Mutating a nanobody against a NucA/NucB deoxyribonuclease domain

The target is a NucA/NucB deoxyribonuclease domain-containing protein from Actinomycetes, with this sequence: MKYPETAQHVEEAQSGISWRGEERREQQQPSDLTIDRDGASENRKQSLHGIPTRGAEKLDRDEYPPAMFEEGGLGASVKYIDRSDNRGAGSSMKGQLTGLDNGEHVTVVTG

The starting nanobody has this sequence: EVQLVESGGGLVQAGGSLRLSCVASGIGANLDAMAWYRQPPGNERDWVATILILIARYADSVKGRFTVSRDNAKNTLYLQMNSLEPEDTATYYCWDLDRNIWGQGTLVTVSS

Backbone model:
């Protein structure tokens, strides 16, 4: 798996295991998502509220669903994962979504 | 060199389900960027679904009924087809987008 920690977070979230930092919660996140790049900043603010950064430990706050989707933001799963994994997966997803507009549907997959 | 072999096609009643497999083999084989296409009898090849590292996309005509997936440990791409309609009758092909390699196809016939 090219991005194992991202993949694990996605699998957990899609199967009913969500996170608020280090706290586990029973909440399922959708796999079919709708692109909304205009809402990303507000989504990120809502999802990351109250979850401290851990940059000194080289951890990022990974969001699922990602903030660029309508389904992101309030209620999204936020898990600490390795910075390199998170940023690699984020860059890859941006590339895979090149040319798709707001309102288009994609399914987030693992594996 | 990389080869793709589809299987799982056959005759199925309308409303039924079928799972197609596409096995990738050879040096350097991977499933990072794969797609399913289908060619109805007497027609051109149509896009069905694409699966990339993190994203899958579907043609409008199959959205909600078909699911593309993969098992990297088995080097196998899948297409789960539910709620099949006679219009789904076609030869189904897998395609490696990065290598531009096609499989030989597997025939799916959906009877009413």
């Amino acid at each position: 798996m090219k991005y194992p920690e991202t993949a694990q977070h996605v699998e957990e979230a899609q199967s009913g295991i969500s996170w608020r930092g280090e706290e586990r919660r029973e909440q399922q996140q959708p796999s079919d998502l709708t692109i909304d790049r205009d809402g990303a900043s507000e989504n990120r603010k809502q999802s990351l509220h109250g979850i401290p950064t851990r940059g000194a430990e080289k951890l990022d706050r990974d969001e699922y669903p990602p903030a660029m989707f309508e389904e992101g933001g309030l209620g999204a799963s936020v898990k600490y994962i390795d910075r390199s994994d998170n940023r690699g997966a984020g860059s890859s997803m941006k590339g895979q979504l090149t040319g798709l507009d707001n309102g288009e549907h994609v399914t987030v997959v693992t594996g | 060199e990389v080869q793709l072999v589809e299987s799982g096609g056959g005759l199925v009643q309308a409303g039924g389900s079928l799972r197609l497999s596409c096995v990738a083999s050879g040096i350097g084989a991977n499933l990072d960027a794969m797609a399913w296409y289908r060619q109805p009898p007497g027609n051109e090849r149509d896009w069905v679904a694409t699966i990339l590292i993190l994203i899958a996309r579907y043609a409008d005509s199959v959205k909600g009924r078909f699911t593309v997936s993969r098992d990297n440990a088995k080097n196998t791409l899948y297409l789960q087809m539910n709620s099949l309609e006679p219009e789904d009758t076609a030869t189904y092909y897998c395609w490696d987008l990065d290598r531009n390699i096609w499989g030989q196809g597997t025939l799916v016939t959906v009877s009413s």

Residues are numbered sequentially along each chain, without an antibody numbering scheme. The site on the target combines helical residues, including Ala89, Met93, Gln96 and Leu97, with a strand from Glu104 to Val108 and loop residues such as Tyr3, Leu100 and Val109. The nanobody meets it with CDR2 residues 51 to 57, while framework residues Arg70 and Asn72 reach the target's terminal Gly111.

All structures and effects on binding here are a model's predictions, not measurements. Each step mutates the reference, meaning the best design so far.

We begin with tryptophan in place of Ile55, a CDR2 residue that rests against the target's Gln96, Leu97 and Val106 and hydrogen bonds to Gln96 through its backbone. If this mutation is made, binding is predicted to be far poorer. The model finds no convincing placement for the variant, perhaps because the indole is too bulky for the space between helix and strand.

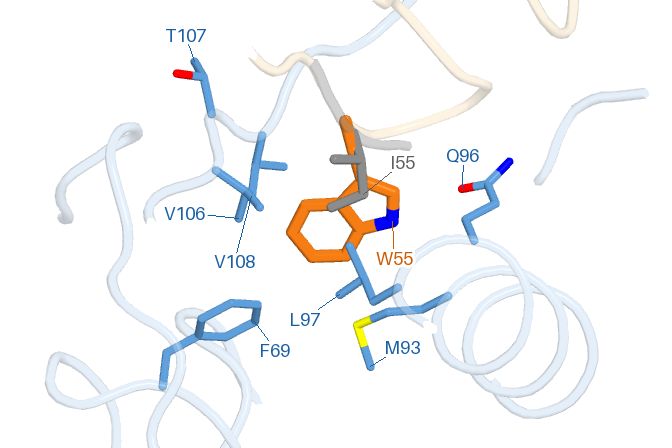
Tryptophan in place of Ile55, with the old side chain gray, the new one orange, and target residues including Gln96, Leu97 and Val106 blue. Throughout, dashed lines are the polar contacts of just the one model drawn; the text goes by what most predictions agree on, which may be fewer bonds.

Next comes leucine in place of Ile53, which touches the target's Lys2 and Tyr3 and makes a backbone hydrogen bond to Gln96. Predicted binding is far down against the reference. No reliable complex emerges. The two residues are isomers, so shape, or the backbone conformation that isoleucine favors, may matter more than hydrophobicity.

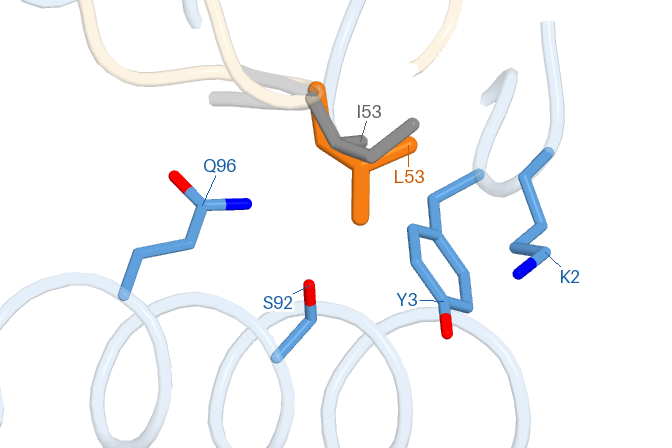
Leucine in place of Ile53, near the target's Lys2, Tyr3 and Gln96.

Histidine in place of Ile55 returns to the position beside the target's Gln96, Leu97 and Val106. Introducing it is expected to lower binding sharply. Again the model cannot settle on a bound arrangement. Histidine is smaller than tryptophan, but both are flat rings bearing nitrogen, which suggests that this spot prefers an aliphatic side chain.

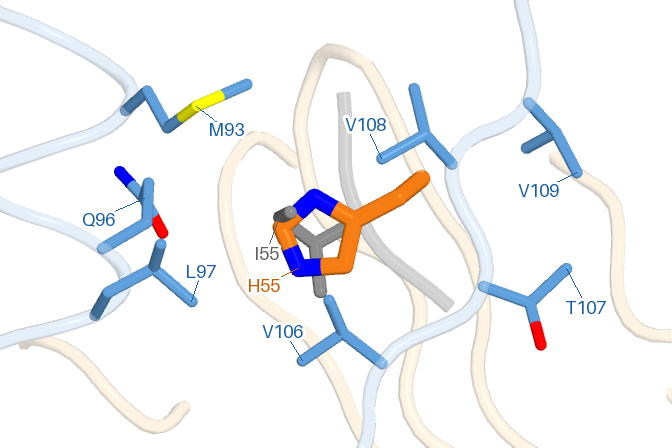
Histidine in place of Ile55, near the target's Met93, Gln96, Leu97 and Val106.

The following step puts isoleucine in place of Leu54. The leucine lies against the target's Ala89 and Met93, and its backbone hydrogen bonds to Gln96 and to the backbone of Val109. For this variant, predicted affinity falls steeply. There is no trustworthy complex to inspect, but branching so close to the main chain could disturb those bonds.

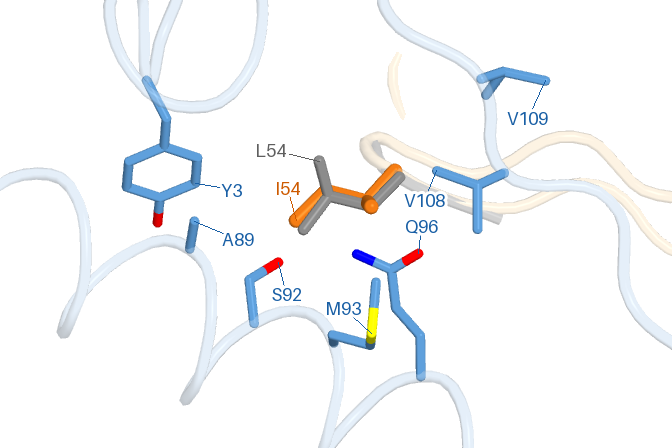
Isoleucine in place of Leu54, near the target's Ala89, Met93, Gln96 and Val109.

Now consider isoleucine in place of Ala56, whose contact is a backbone hydrogen bond with the backbone of the target's Thr107. The model expects this variant to bind far more loosely. Its position on the target is uncertain. Main chains must come close to pair, and a larger side chain plausibly gets in the way.

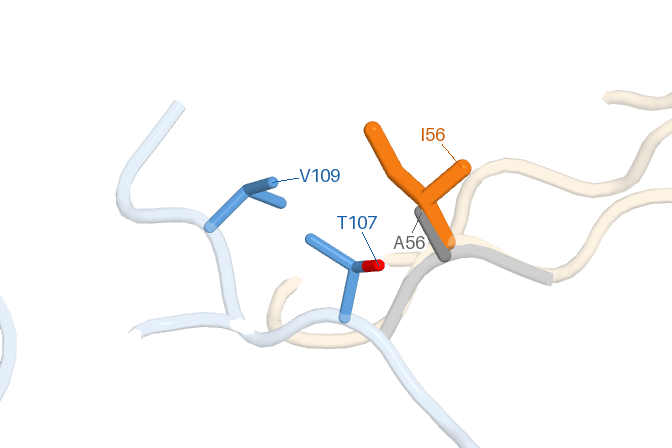
Isoleucine in place of Ala56, near the target's Thr107 and Val109.

Lysine in place of Leu52 changes a side chain that leans on the target's Gln96. With this mutation, predicted binding is better, and the variant becomes the reference. Lysine leans on Gln96 too, so its own contacts do not explain the gain. Its long chain may preserve the packing while its charged tip suits the solvent. The binder's Arg57 also forms a salt bridge with the target's Glu104 in this model.

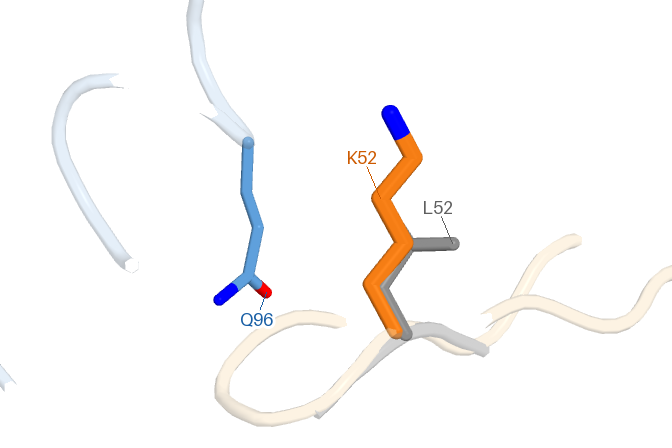
Lysine in place of Leu52, beside the target's Gln96.

Working from the Lys52 design, we try tyrosine in place of Ile51, which sits against the target's Val109. Computed binding is far down relative to the reference. Tyrosine keeps that contact and adds a hydrogen bond to the backbone of the target's Gly111, but the binder's Leu54 loses its backbone bond to Gln96. The larger ring may push the loop out of position.

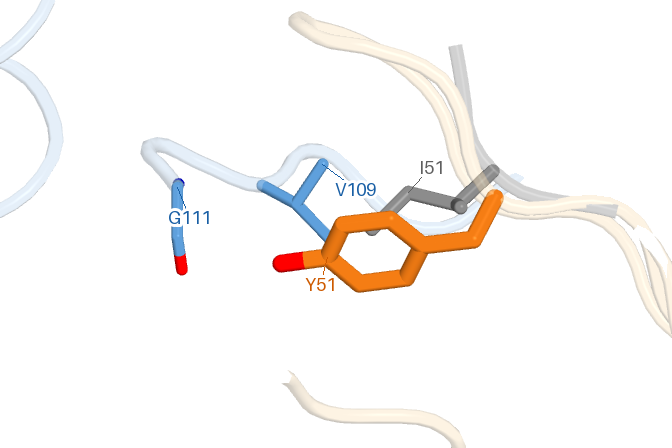
Tyrosine in place of Ile51, near the target's Val109 and Gly111.

Valine in place of Arg57 replaces a residue that touches the target's Leu100 and Val106 and pairs with Glu104. Introducing it is predicted to leave binding about intact, so the reference stays. Valine keeps only the Val106 contact, while the binder's Leu54 picks up the target's Tyr3. The salt bridge appears dispensable here, or its loss is offset.

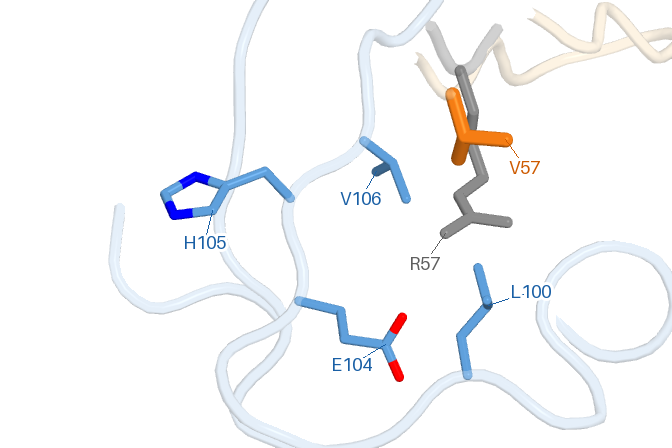
Valine in place of Arg57, near the target's Leu100, Glu104 and Val106.

Glutamine in place of Arg57 tests a neutral polar side chain against the same Leu100, Glu104 and Val106. For this variant, modelled affinity stays roughly level, and arginine is retained. Glutamine also touches only Val106, and the binder's Lys52 gains a hydrogen bond to the backbone of the target's Gln96. Modest packing at position 57 may be enough without a charge.

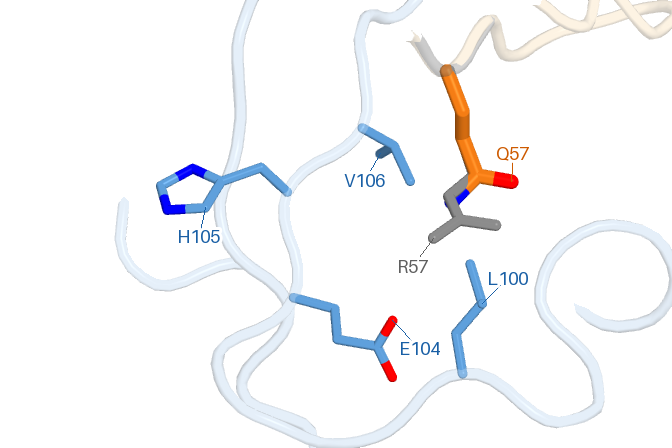
Glutamine in place of Arg57, near the target's Leu100, Glu104 and Val106.

Tyrosine in place of Leu54 brings a ring to the position that touches the target's Ala89 and Met93. The variant is predicted to bind more loosely than the reference. Tyrosine keeps the backbone bonds and extends its contacts to the target's Tyr3, Ser92 and Gln96, yet the binder's Ile55 loses its backbone bond to Gln96. Accommodating this side chain seems to cost its neighbor more than the added contact repays.

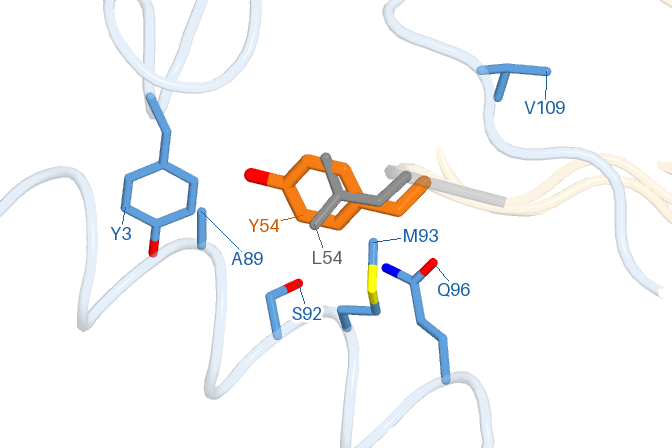
Tyrosine in place of Leu54, near the target's Tyr3, Ala89, Ser92 and Met93.

Glycine in place of Ile51 removes the side chain that meets the target's Val109. If this mutation is made, binding is likely to be far poorer in the model. Glycine makes no lasting contact and may also loosen the loop. Together with the tyrosine result, this suggests a need for a medium-sized hydrophobic residue.

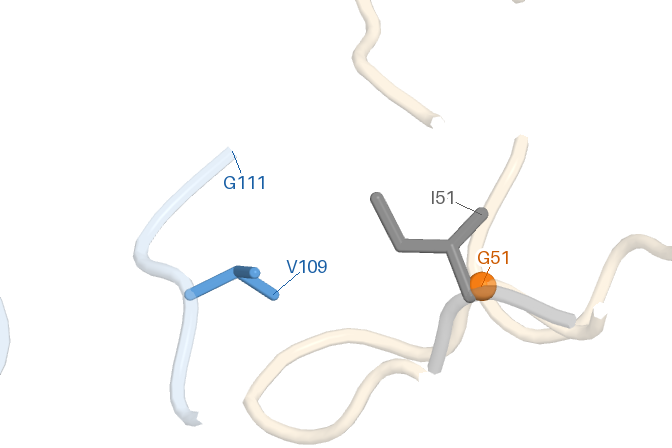
Glycine in place of Ile51, near the target's Val109 and Gly111.

Alanine in place of Lys52 shortens the side chain lying along the target's Gln96. Predicted binding drops far below the reference. The model gives no dependable complex. Leucine and lysine both reach Gln96, and a methyl group is probably too short to do so.

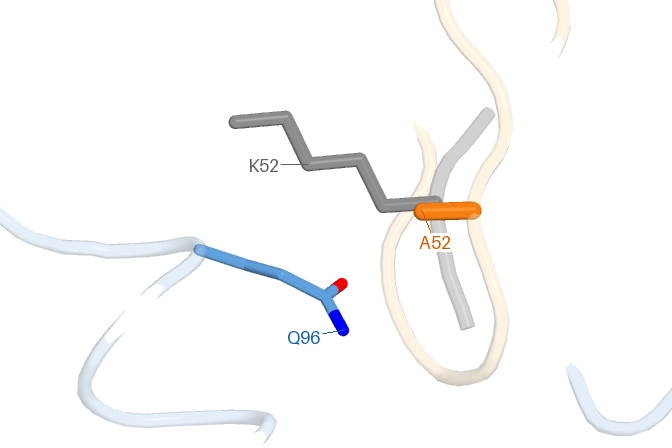
Alanine in place of Lys52, beside the target's Gln96.

Phenylalanine in place of Leu54 again varies the residue facing the target's Ala89 and Met93. Introducing it is predicted to raise binding, and this design, which also carries Lys52, becomes the reference. The ring keeps those contacts and the backbone bonds to Gln96 and Val109, and adds the target's Tyr3 and Thr6. It probably fills a largely nonpolar hollow better than leucine. Tyrosine differs only by a hydroxyl, so that group's length or polarity is the likely cause of its poorer result.

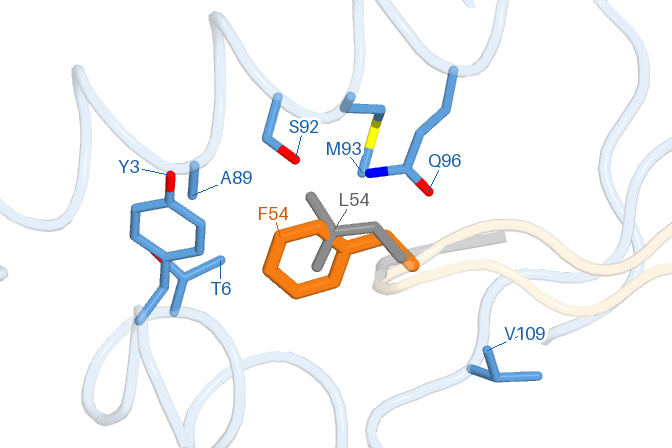
Phenylalanine in place of Leu54, near the target's Tyr3, Thr6, Ala89 and Met93.

On this new reference, we put lysine in place of Arg57, which now touches the target's Leu100 and pairs with Glu104. Predicted affinity stays about level, and the reference is unchanged. Lysine preserves both interactions and also rests against Glu104, as suits another long, positive side chain.

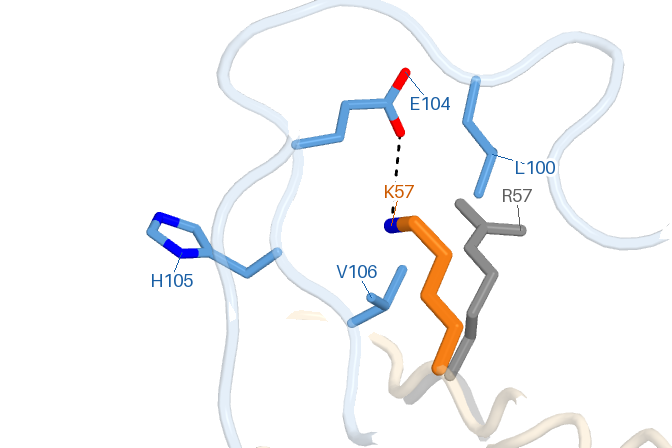
Lysine in place of Arg57, near the target's Leu100 and Glu104.

Alanine in place of Arg57 trims back the side chain that reaches the target's Leu100 and Glu104. This variant is expected to bind more loosely. Alanine has no persistent contact with the target, whereas valine, glutamine and lysine each keep some. Reaching this patch may therefore matter more than charge, although valine and glutamine were tried before Phe54 was present.

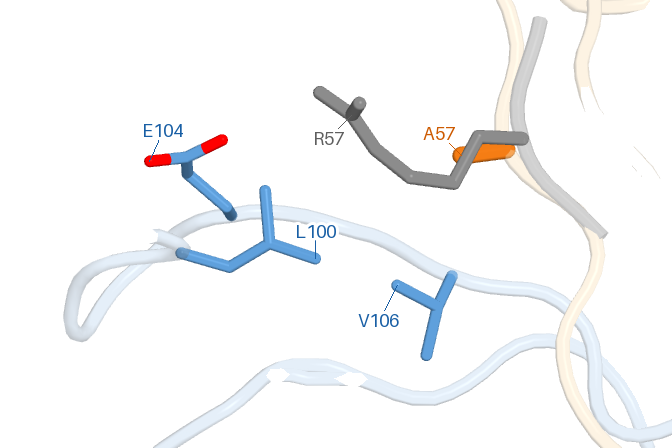
Alanine in place of Arg57, near the target's Leu100, Glu104 and Val106.

Moving to CDR3, we try glycine in place of the binder's own Leu97, which makes no regular contact with the target. With this mutation, predicted binding is comparable, and leucine stays. Glycine is equally uninvolved, consistent with a position outside the interface.

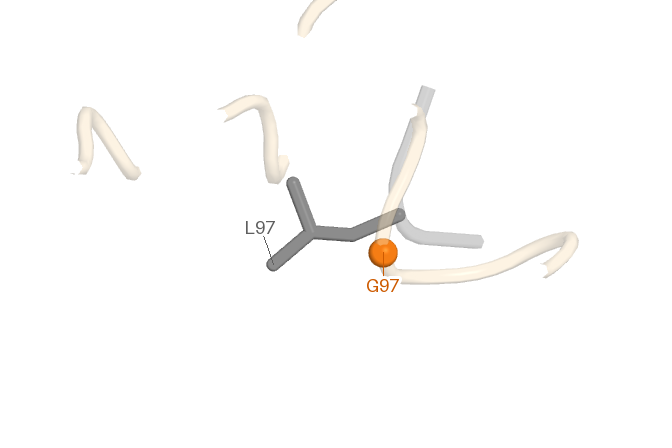
Glycine in place of the binder's Leu97, with no target residue close enough to draw.

In CDR1, serine in place of Asn30 changes another residue without a stable target contact. Computed binding is essentially flat, so the reference stands. Serine does not engage the target either, which probably explains why this polar exchange matters little.

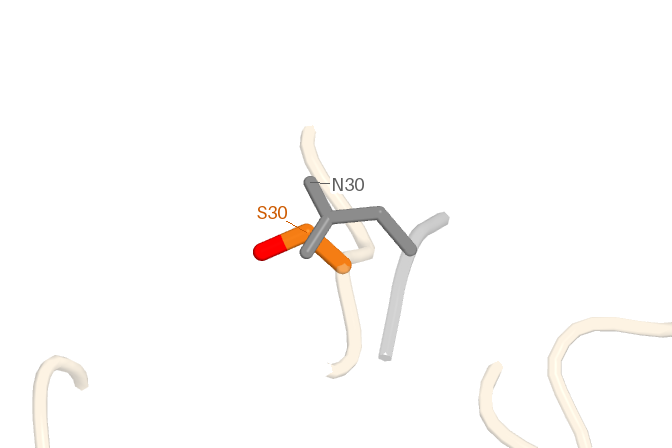
Serine in place of Asn30, with no target residue near enough to show.

Glutamate in place of Phe54 replaces the ring that touches the target's Tyr3, Thr6, Ala89 and Met93. Introducing it is predicted to lower binding greatly. Glutamate keeps the backbone bonds, but its packing shrinks to Met93, and the binder's Ile53 now leans on Gln96 instead of hydrogen bonding to it. Lost packing and a charge in nonpolar surroundings are the likely penalties.

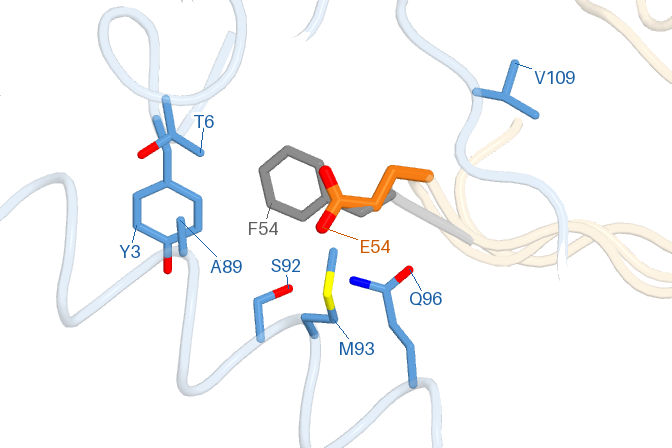
Glutamate in place of Phe54, near the target's Tyr3, Thr6, Ala89 and Met93.

The best design overall carries lysine in place of Leu52 and phenylalanine in place of Leu54. It has a confidently modelled interface and is predicted to bind far better than the starting nanobody. Its sequence is: EVQLVESGGGLVQAGGSLRLSCVASGIGANLDAMAWYRQPPGNERDWVATIKIFIARYADSVKGRFTVSRDNAKNTLYLQMNSLEPEDTATYYCWDLDRNIWGQGTLVTVSS

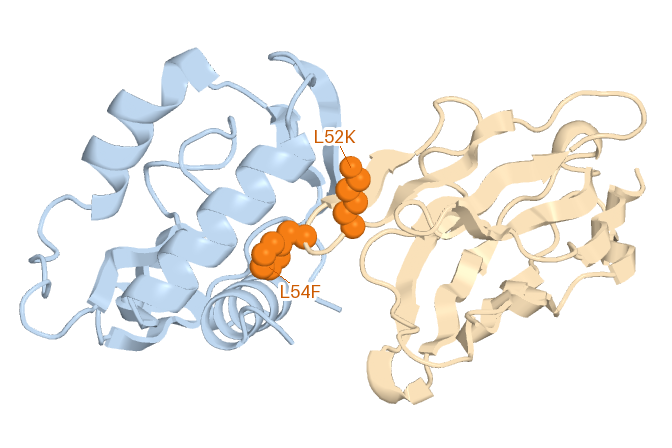
The final complex, with the target pale blue, the binder pale orange, and the side chains of Lys52 and Phe54 as orange spheres.

For this target, the predictions favor a closely fitted CDR2 whose backbone hydrogen bonds to the target's Gln96, Thr107 and Val109, with the binder's Arg70 contacting Gly111. Among the side chains tried, they favor phenylalanine at binder position 54, against the target's Tyr3, Thr6, Ala89 and Met93, and lysine at 52, along Gln96. They also favor keeping isoleucine at 51, 53 and 55 and the small alanine at 56. Position 57 is more forgiving, provided its side chain reaches the patch around the target's Leu100, Glu104 and Val106. The mutations tried in CDR1 and CDR3 make little difference.

The predictions disfavor rings at 51 and 55, bulk at 56, and cutting 51, 52 or 57 down to a minimal residue. They also disfavor a hydroxyl or negative charge at 54, and even exchanging leucine and isoleucine at 53 or 54. Extra contacts are no guarantee of improvement, since the variants that lose a backbone hydrogen bond to the target's Gln96 are predicted to bind worse despite new contacts elsewhere.